A nanobody against deoxycytidine kinase

A glycine in a surface loop of the target, the nucleoside salvage enzyme deoxycytidine kinase, marks this site, offering a stretch of bare backbone between helices. The structures and binding effects described here all come from computation, and none has been measured.

Target sequence: MATPPKRSCPSFSASSEGTRIKKISIEGNIAAGKSTFVNILKQLCEDWEVVPEPVARWCNVQSTQDEFEELTMSQKNGGNVLQMMYEKPERWSFTFQTYACLSRIRAQLASLNGKLKDAEKPVLFFERSVYSDRYIFASNLYESECMNETEWTIYQDWHDWMNNQFGQSLELDGIIYLQATPETCLHRIYLRGRNEEQGIPLEYLEKLHYKHESWLLHRTLKTNFDYLQEVPILTLDVNEDFKDKYESLVEKVKEFLSTL

Starting nanobody: EVQLVESGGGLVKPGGSLRLSCAASGFTLEYYAMAWFRQAPGKEREFVSAIIYGGGTYYADSVKGRFTISRDNAKNSLYLQMNSLRAEDTAVYYCAAGTQPFGRFGKEKRYGYWGQGTLVTVSS

Co-folded model of the target and the binder:
Amino acid sequence: MATPPKRSCPSFSASSEGTRIKKISIEGNIAAGKSTFVNILKQLCEDWEVVPEPVARWCNVQSTQDEFEELTMSQKNGGNVLQMMYEKPERWSFTFQTYACLSRIRAQLASLNGKLKDAEKPVLFFERSVYSDRYIFASNLYESECMNETEWTIYQDWHDWMNNQFGQSLELDGIIYLQATPETCLHRIYLRGRNEEQGIPLEYLEKLHYKHESWLLHRTLKTNFDYLQEVPILTLDVNEDFKDKYESLVEKVKEFLSTL
Amino acid sequence: EVQLVESGGGLVKPGGSLRLSCAASGFTLEYYAMAWFRQAPGKEREFVSAIIYGGGTYYADSVKGRFTISRDNAKNSLYLQMNSLRAEDTAVYYCAAGTQPFGRFGKEKRYGYWGQGTLVTVSS
């Protein structure tokens, strides 16, 4: 009795929706200005939506108004794993990175089936991506010995598998890189005052900056996702205060989107 | 090359004061969480105090009100002013720079750069 061979998944309905919806990842170092930039983008067009990164939501579980709604499993577990990372990163980095990436994939897939399905020119902005999860943050945790060789190998195997299953509908049409110096990022971390970010050293921000530059500016970082070599990248210098320069940034984004 | 060099240790009577210094080279200490740890004979190394970018400070309960951490960014130096010293403050004091972004300031693994230590002895 023979089991029929598995066919490669045809372009399922999410692929059709994904092709119509332009997917743009917004990348940048810690505190480069993504939240400010995202808020600006939300105000420009009703057909534009943003998928926030899971870690940002996990950091903000303080609001009592949010307590009127039942916490999702992701919000509850995310808050717990963030606390575990704070206490013992060398023990929990694999768990943290795996759950952050899983939560991201689920949020992004849910947004593809959300309110943009009726939009005329839909754009979905991702606050970071599965690629920055792996090649910026998880890679750095491994290099910092917060994941051992087995954990890193399993993370990469899992990441490849997950993205082979679901990631084709989430493939990026473009990337916006918010470029800021590590010193600017350090100062912005101080100004926004999140307790869990206090004490992040400049050297850590420099390591993340180098990885972003290699990936997005110099395009020398190798990934397992060949299509990324052809994805257009808009680099925006965000060292200056957004309040003073946001009109220039908006015009660059509009021009960039018109070319996709 | 990163170096941290402590100085200012010595012998002092109970109730006295000492000021420890830590000169940093090879990096700009303002941009790091900088800390003091101490290790008494036969005991594990323990957290004393930290100062972070922007000037926030943290202290172990055993030293609050008696010790003051500070830095001079122009001299790239960290300080620990120790007042009202007690016999139990006798230890080798280490300067450390935090290279990890996660973890409580009291955890040694947060710190990747360490000095050689300076001995403080509090006795009659």

Numbering runs sequentially along each chain, without an antibody scheme, and the glycine is target G199. Each mutant is made from the best design so far, the parent, and compared with it.

1. The edits are P to A at position 101 and R to K at 110, both in CDR3. The proline rests against target Y204, and the arginine hydrogen-bonds to the target's G199 backbone. Honestly, this mutant looks like a large step backward in predicted binding. It cannot be placed reliably on the target, so there are no contacts to tell us which edit hurts. The parent stays.

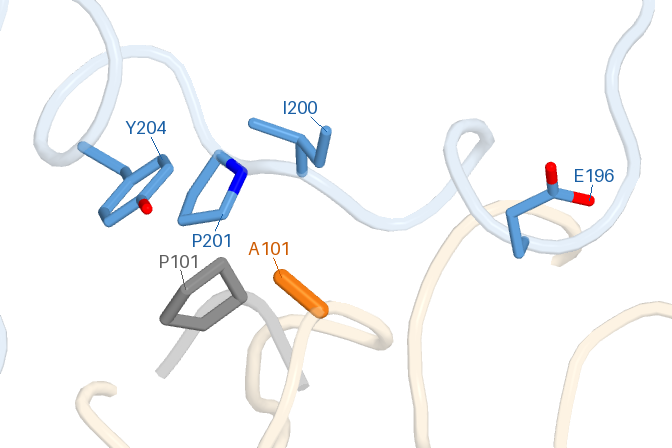
P to A at 101, with the old side chain gray, the new one orange, and target E196, I200, P201 and Y204 blue. Only one of the repeated predictions is pictured each time, with dashes for its possible hydrogen bonds; the description keeps to bonds found in a majority of the models.

2. This mutant has A to N at position 33 in CDR1, plus Q to N at 100 and G to A at 103 in CDR3. The alanine grazes target G199, the glutamine brushes target S144, C146, G199 and P201, and the glycine shares a backbone hydrogen bond with target Y86. The variant shows greatly reduced predicted binding and is dropped. No dependable model of the complex emerges, leaving the cause open.

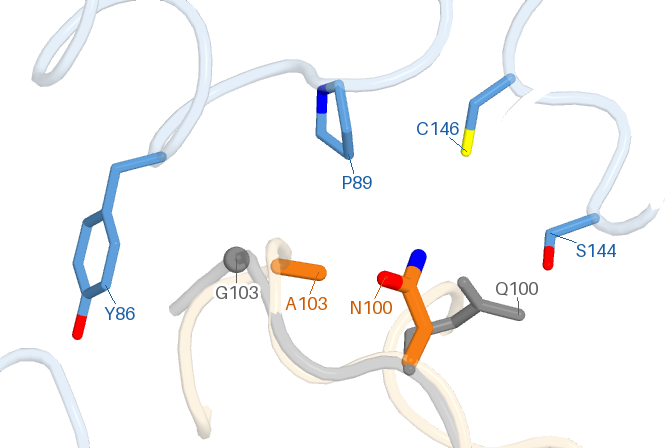
Q to N at 100 and G to A at 103, with target Y86, P89, S144 and C146.

3. The edits are Q to R at position 100 and R to P at 104. The glutamine makes only light contacts, while the arginine lies against target Y86 and forms a salt bridge with target E87. The computed verdict is strongly stabilizing for binding, and this becomes the parent. Binder R100 pairs with target E90, which binder K109 leaves; P104 keeps the contact with target Y86, and binder P101 gains target I200. The new charge pair or a stiffer loop could be responsible.

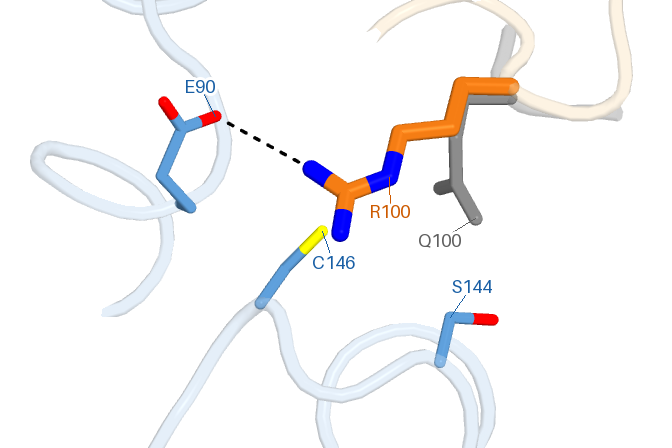
Q to R at 100, with target E90, S144 and C146.

4. Here we have Y to Q at position 32, G to N at 54 and G to F at 98, one in each CDR. The tyrosine covers target P201 and E203, and the glycines just reach target Y190 and P201, respectively. The mutant looks like a major setback in the prediction and is discarded. Its placement is uncertain, so lost aromatic packing and crowding at the glycines are only guesses.

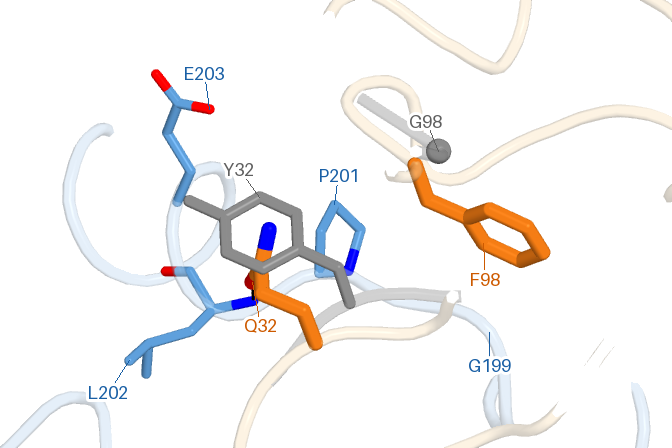
Y to Q at 32 and G to F at 98, with target G199, P201, L202 and E203.

5. CDR3 takes G to K at position 98, R to Q at 100 and K to D at 107. The glycine grazes target P201, the arginine pairs with target E90, and the lysine has no lasting partner. This variant shows improved predicted binding and becomes the parent. The new side chains touch the target only lightly, but binder R110 trades its hydrogen bonds to the target's Q198 and G199 backbone for contact with target P89 and a salt bridge to E90. That handover probably offsets the loss of R100.

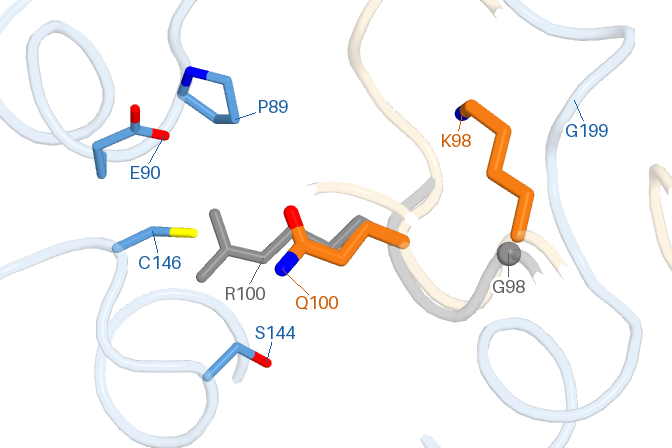
R to Q at 100 and G to K at 98, with target P89, E90, S144, C146 and G199.

6. The edits are A to P at position 33, G to P at 103 and P to R at 104. The alanine skims target G199, the glycine hydrogen-bonds to the backbone of target Y86, and the proline leans on that tyrosine. The modelled effect is stabilizing for binding, and all three carry forward. Binder P33 sits against target G199 and P201, P103 exchanges the hydrogen bond for packing against target Y86 and E196, and R104 makes only glancing contact. Binder K98 gains a hydrogen bond to the target's G199 backbone and F102 reaches target C146, though Y32 loses a hydrogen bond to target E203. The new prolines plausibly fill space while restraining their loops.

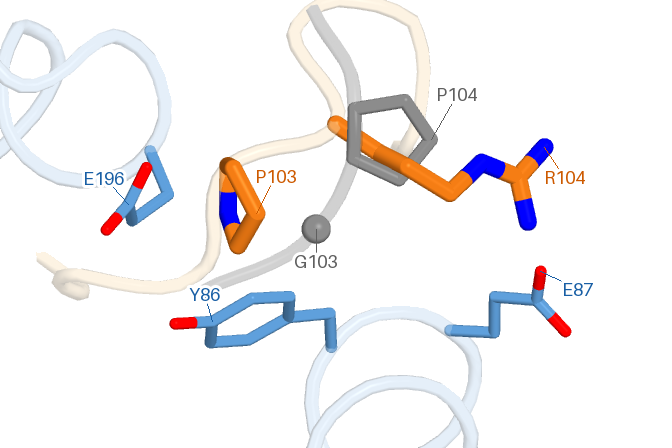
G to P at 103 and P to R at 104, with target Y86, E87 and E196.

7. This mutant combines Y to N at position 53 in CDR2, P to R at 101 and R to N at 110. The tyrosine lies across target L186, H187 and Y190, hydrogen-bonding to the histidine; the proline meets target Y204, and the arginine holds target P89 and E90. Honestly, it looks far worse in the prediction, so the parent stays. N53 bonds to the target's I200 backbone and R101 touches target I200 and Y204, but N110 has no steady partner. The new contacts probably cannot repay the lost ring and salt bridge.

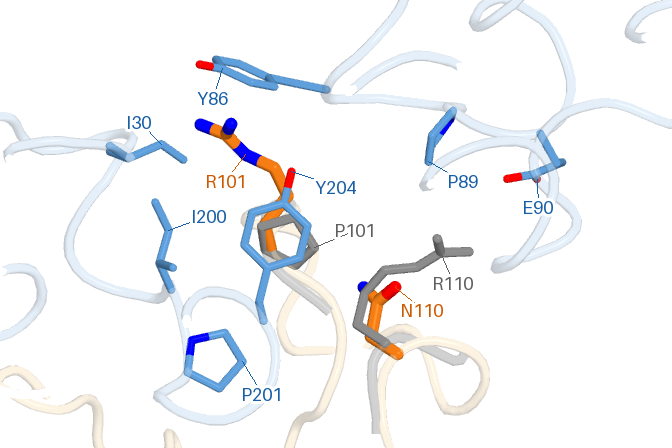
P to R at 101 and R to N at 110, with target P89, E90, I200 and Y204.

8. The edits are P to A at position 33, P to L at 101 and R to Y at 110. On the target, P33 covers G199 and P201, P101 meets Y204, and R110 engages P89 and E90. The variant shows sharply reduced predicted binding and is set aside. A33 hardly reaches the loop, L101 contacts target I200 and Y204, and Y110 keeps target P89 without the charge pair. Binder K109 picks up target E90, apparently too little compensation.

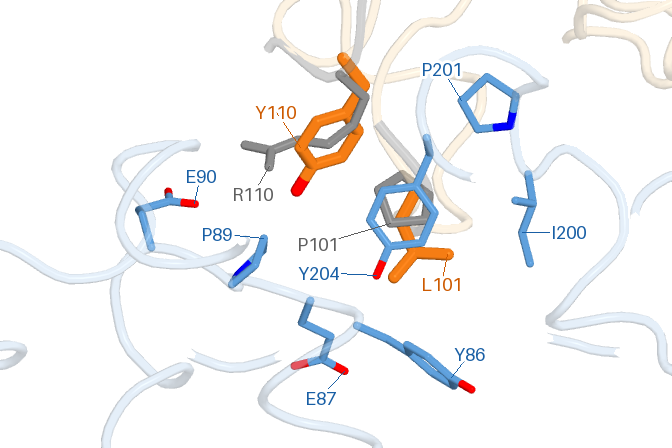
P to L at 101 and R to Y at 110, with target P89, E90, I200 and Y204.

9. Next come Y to I at position 53 and Q to M at 100. The tyrosine spans target L186, H187 and Y190, while the glutamine brushes target S144, G199 and P201. The computed verdict is strongly destabilizing for binding, and neither edit is kept. I53 retains target L186 and Y190 but loses H187, M100 remains loosely engaged, and binder P103 leaves target E196. I suspect the histidine contact, since isoleucine has neither the reach nor the hydroxyl of tyrosine.

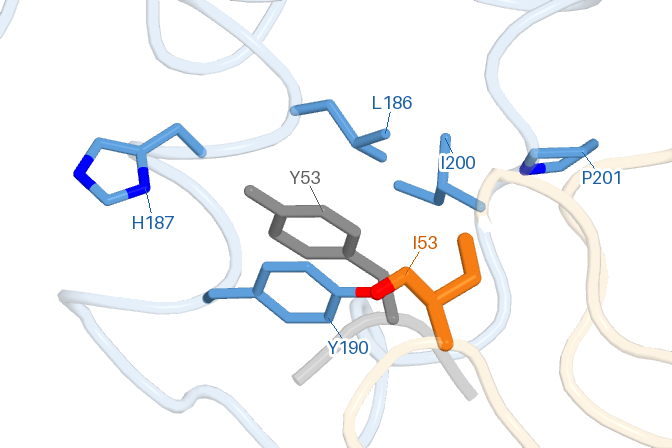
Y to I at 53, with target L186, H187 and Y190.

10. The edits are G to V at position 54, K to S at 98 and Y to K at 113 in CDR3. The glycine grazes target Y190, the lysine bonds to the target's G199 backbone, and the tyrosine both touches and hydrogen-bonds to target E203. This mutant looks like a big step backward in modelled binding and is dropped. V54 meets target Y190 and K113 pairs with target E203, but S98 loses the backbone bond, binder Y53 stops packing against target H187, and binder P103 leaves target Y86 and E196. These scattered losses may outweigh the gains.

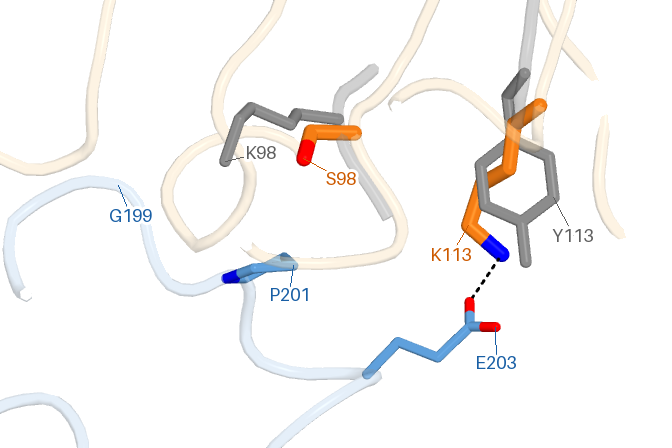
K to S at 98 and Y to K at 113, with target G199, P201 and E203.

11. This one carries P to E at position 33, Y to H at 53 and R to T at 110. The old residues hold, respectively, the target's G199 loop, its H187 helix, and its P89 and E90. The variant shows much weaker predicted binding, and the parent stands. E33 only skims target G199, H53 keeps just target L186, and T110 disengages. Binder K98 and F105 also release target G199, so the damage is probably spread across the interface.

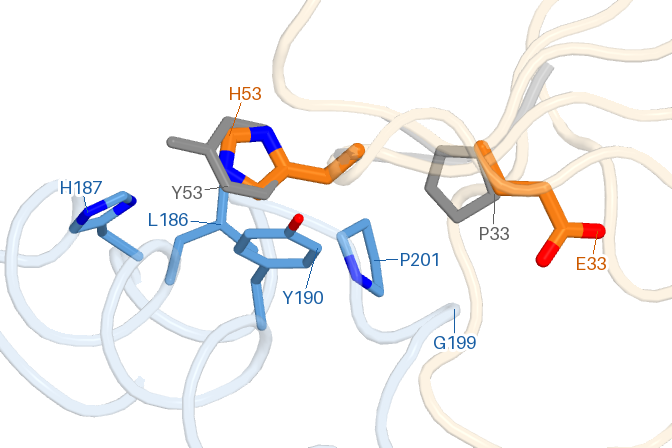
Y to H at 53 and P to E at 33, with target L186, H187, Y190, G199 and P201.

12. The edits are P to N at position 33, R to N at 110 and Y to L at 113. The proline covers target G199 and P201, the arginine pairs with target E90, and the tyrosine bonds to target E203. The prediction is heavily destabilizing for binding, and nothing carries forward. There is no trustworthy bound arrangement to inspect, though asparagine cannot form the salt bridge, nor leucine a side-chain hydrogen bond.

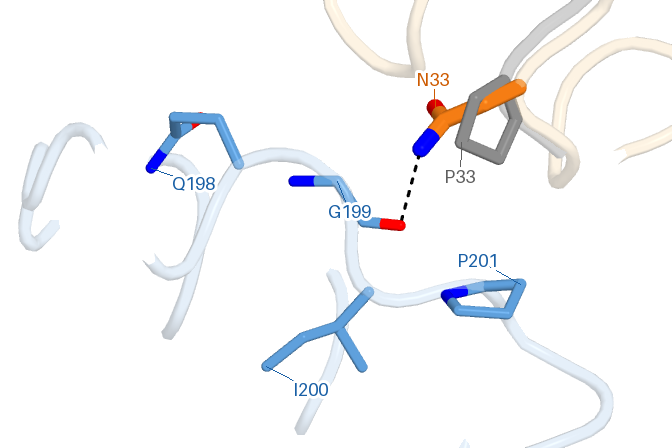
P to N at 33, with target Q198, G199, I200 and P201.

13. Here the edits are Y to S at position 53, G to F at 54 and D to K at 107. The tyrosine lies on target L186, H187 and Y190, the glycine grazes Y190, and the aspartate has no stable contact. Honestly, the mutant looks like a step backward in predicted binding, and the parent stays. S53 loses touch, but F54 takes over the same helix residues and K107 pairs with target E87. The neighbouring ring may partly replace the tyrosine, without its hydrogen bond.

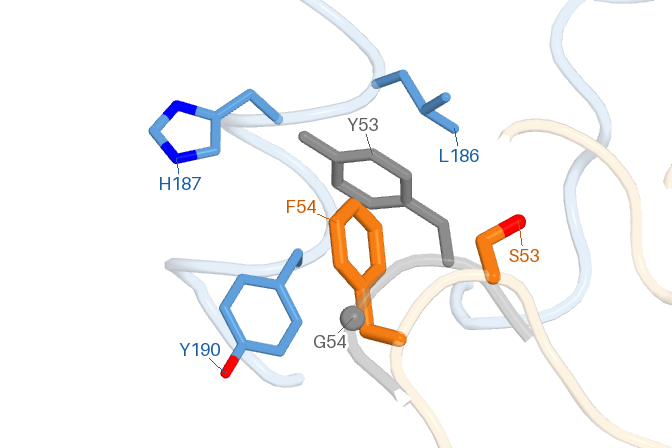
Y to S at 53 and G to F at 54, with target L186, H187 and Y190.

14. This mutant has Y to L at position 58 in CDR2, with T to D at 99 and F to V at 102 in CDR3. The tyrosine brushes target Q198, the threonine rests on target E203, and the phenylalanine nestles among target M85, P89 and C146. The variant shows greatly reduced computed binding and is rejected. L58 loses contact, D99 only grazes the target, and V102 keeps just target P89. An underfilled hydrophobic patch and repulsion between D99 and target E203 are both plausible causes.

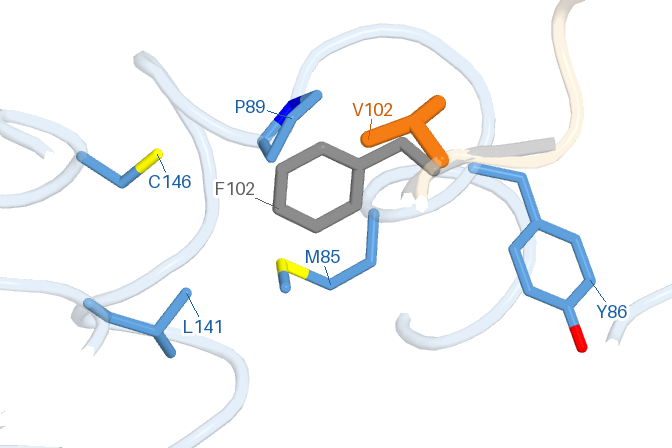
F to V at 102, with target M85, P89, L141 and C146.

15. The edits are Q to F at position 100, F to Y at 105 and D to N at 107. The glutamine lightly touches target S144, G199 and P201, the phenylalanine lies on target G199, and the aspartate has no regular partner. The modelled verdict is destabilizing for binding, so the parent is retained. F100 packs against target L141, S144, C146 and Y204, but Y105 disengages, binder F102 loses target C146, and binder P103 loses target E196. The added ring may gain its contacts at its neighbours' expense.

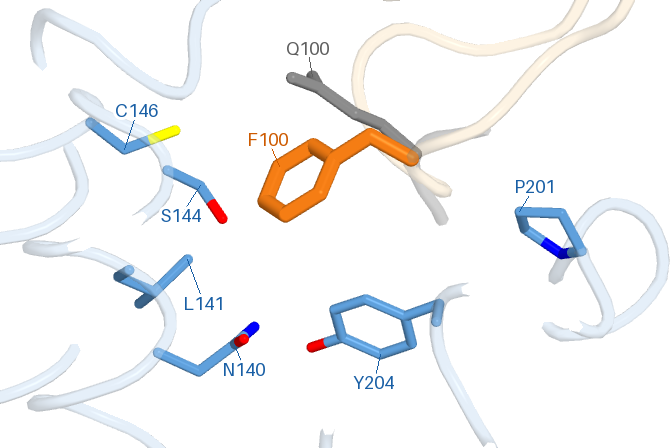
Q to F at 100, with target L141, S144, C146 and Y204.

The best design overall is mutant 6, predicted to bind far better than the start. It carries A to P at position 33, G to K at 98, G to P at 103 and K to D at 107, with positions 100 and 104 back at their starting residues.

Final nanobody: EVQLVESGGGLVKPGGSLRLSCAASGFTLEYYPMAWFRQAPGKEREFVSAIIYGGGTYYADSVKGRFTISRDNAKNSLYLQMNSLRAEDTAVYYCAAKTQPFPRFGDEKRYGYWGQGTLVTVSS

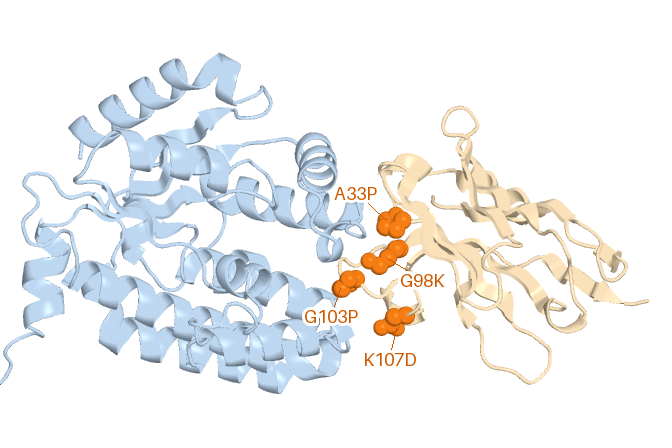
The final complex, with the target pale blue, the binder pale orange, and side chains that differ from the start as orange spheres.

Because the edits came in groups, the preferences at single positions are inferences. The predictions favor a binder that closely surrounds the target's G199 loop, using proline at 33, aromatic rings at 32 and 105, and a lysine at 98 that reaches the exposed backbone. Binder Y31 and I52 also contact the target but were never varied. The target's H187 helix favors tyrosine at 53, and target E203 favors tyrosine at 113, each supplying both packing and a hydrogen bond. Elsewhere in CDR3, the favored residues are proline at 101 against target Y204, phenylalanine at 102 on target M85, P89 and C146, proline at 103 against target Y86, and arginine at 110 paired with target E90.

The predictions argue against shrinking the aromatics, replacing the arginine at 110, or putting an acid at 99 beside target E203. They also discourage buying a new salt bridge or extra packing at the cost of contacts already in place.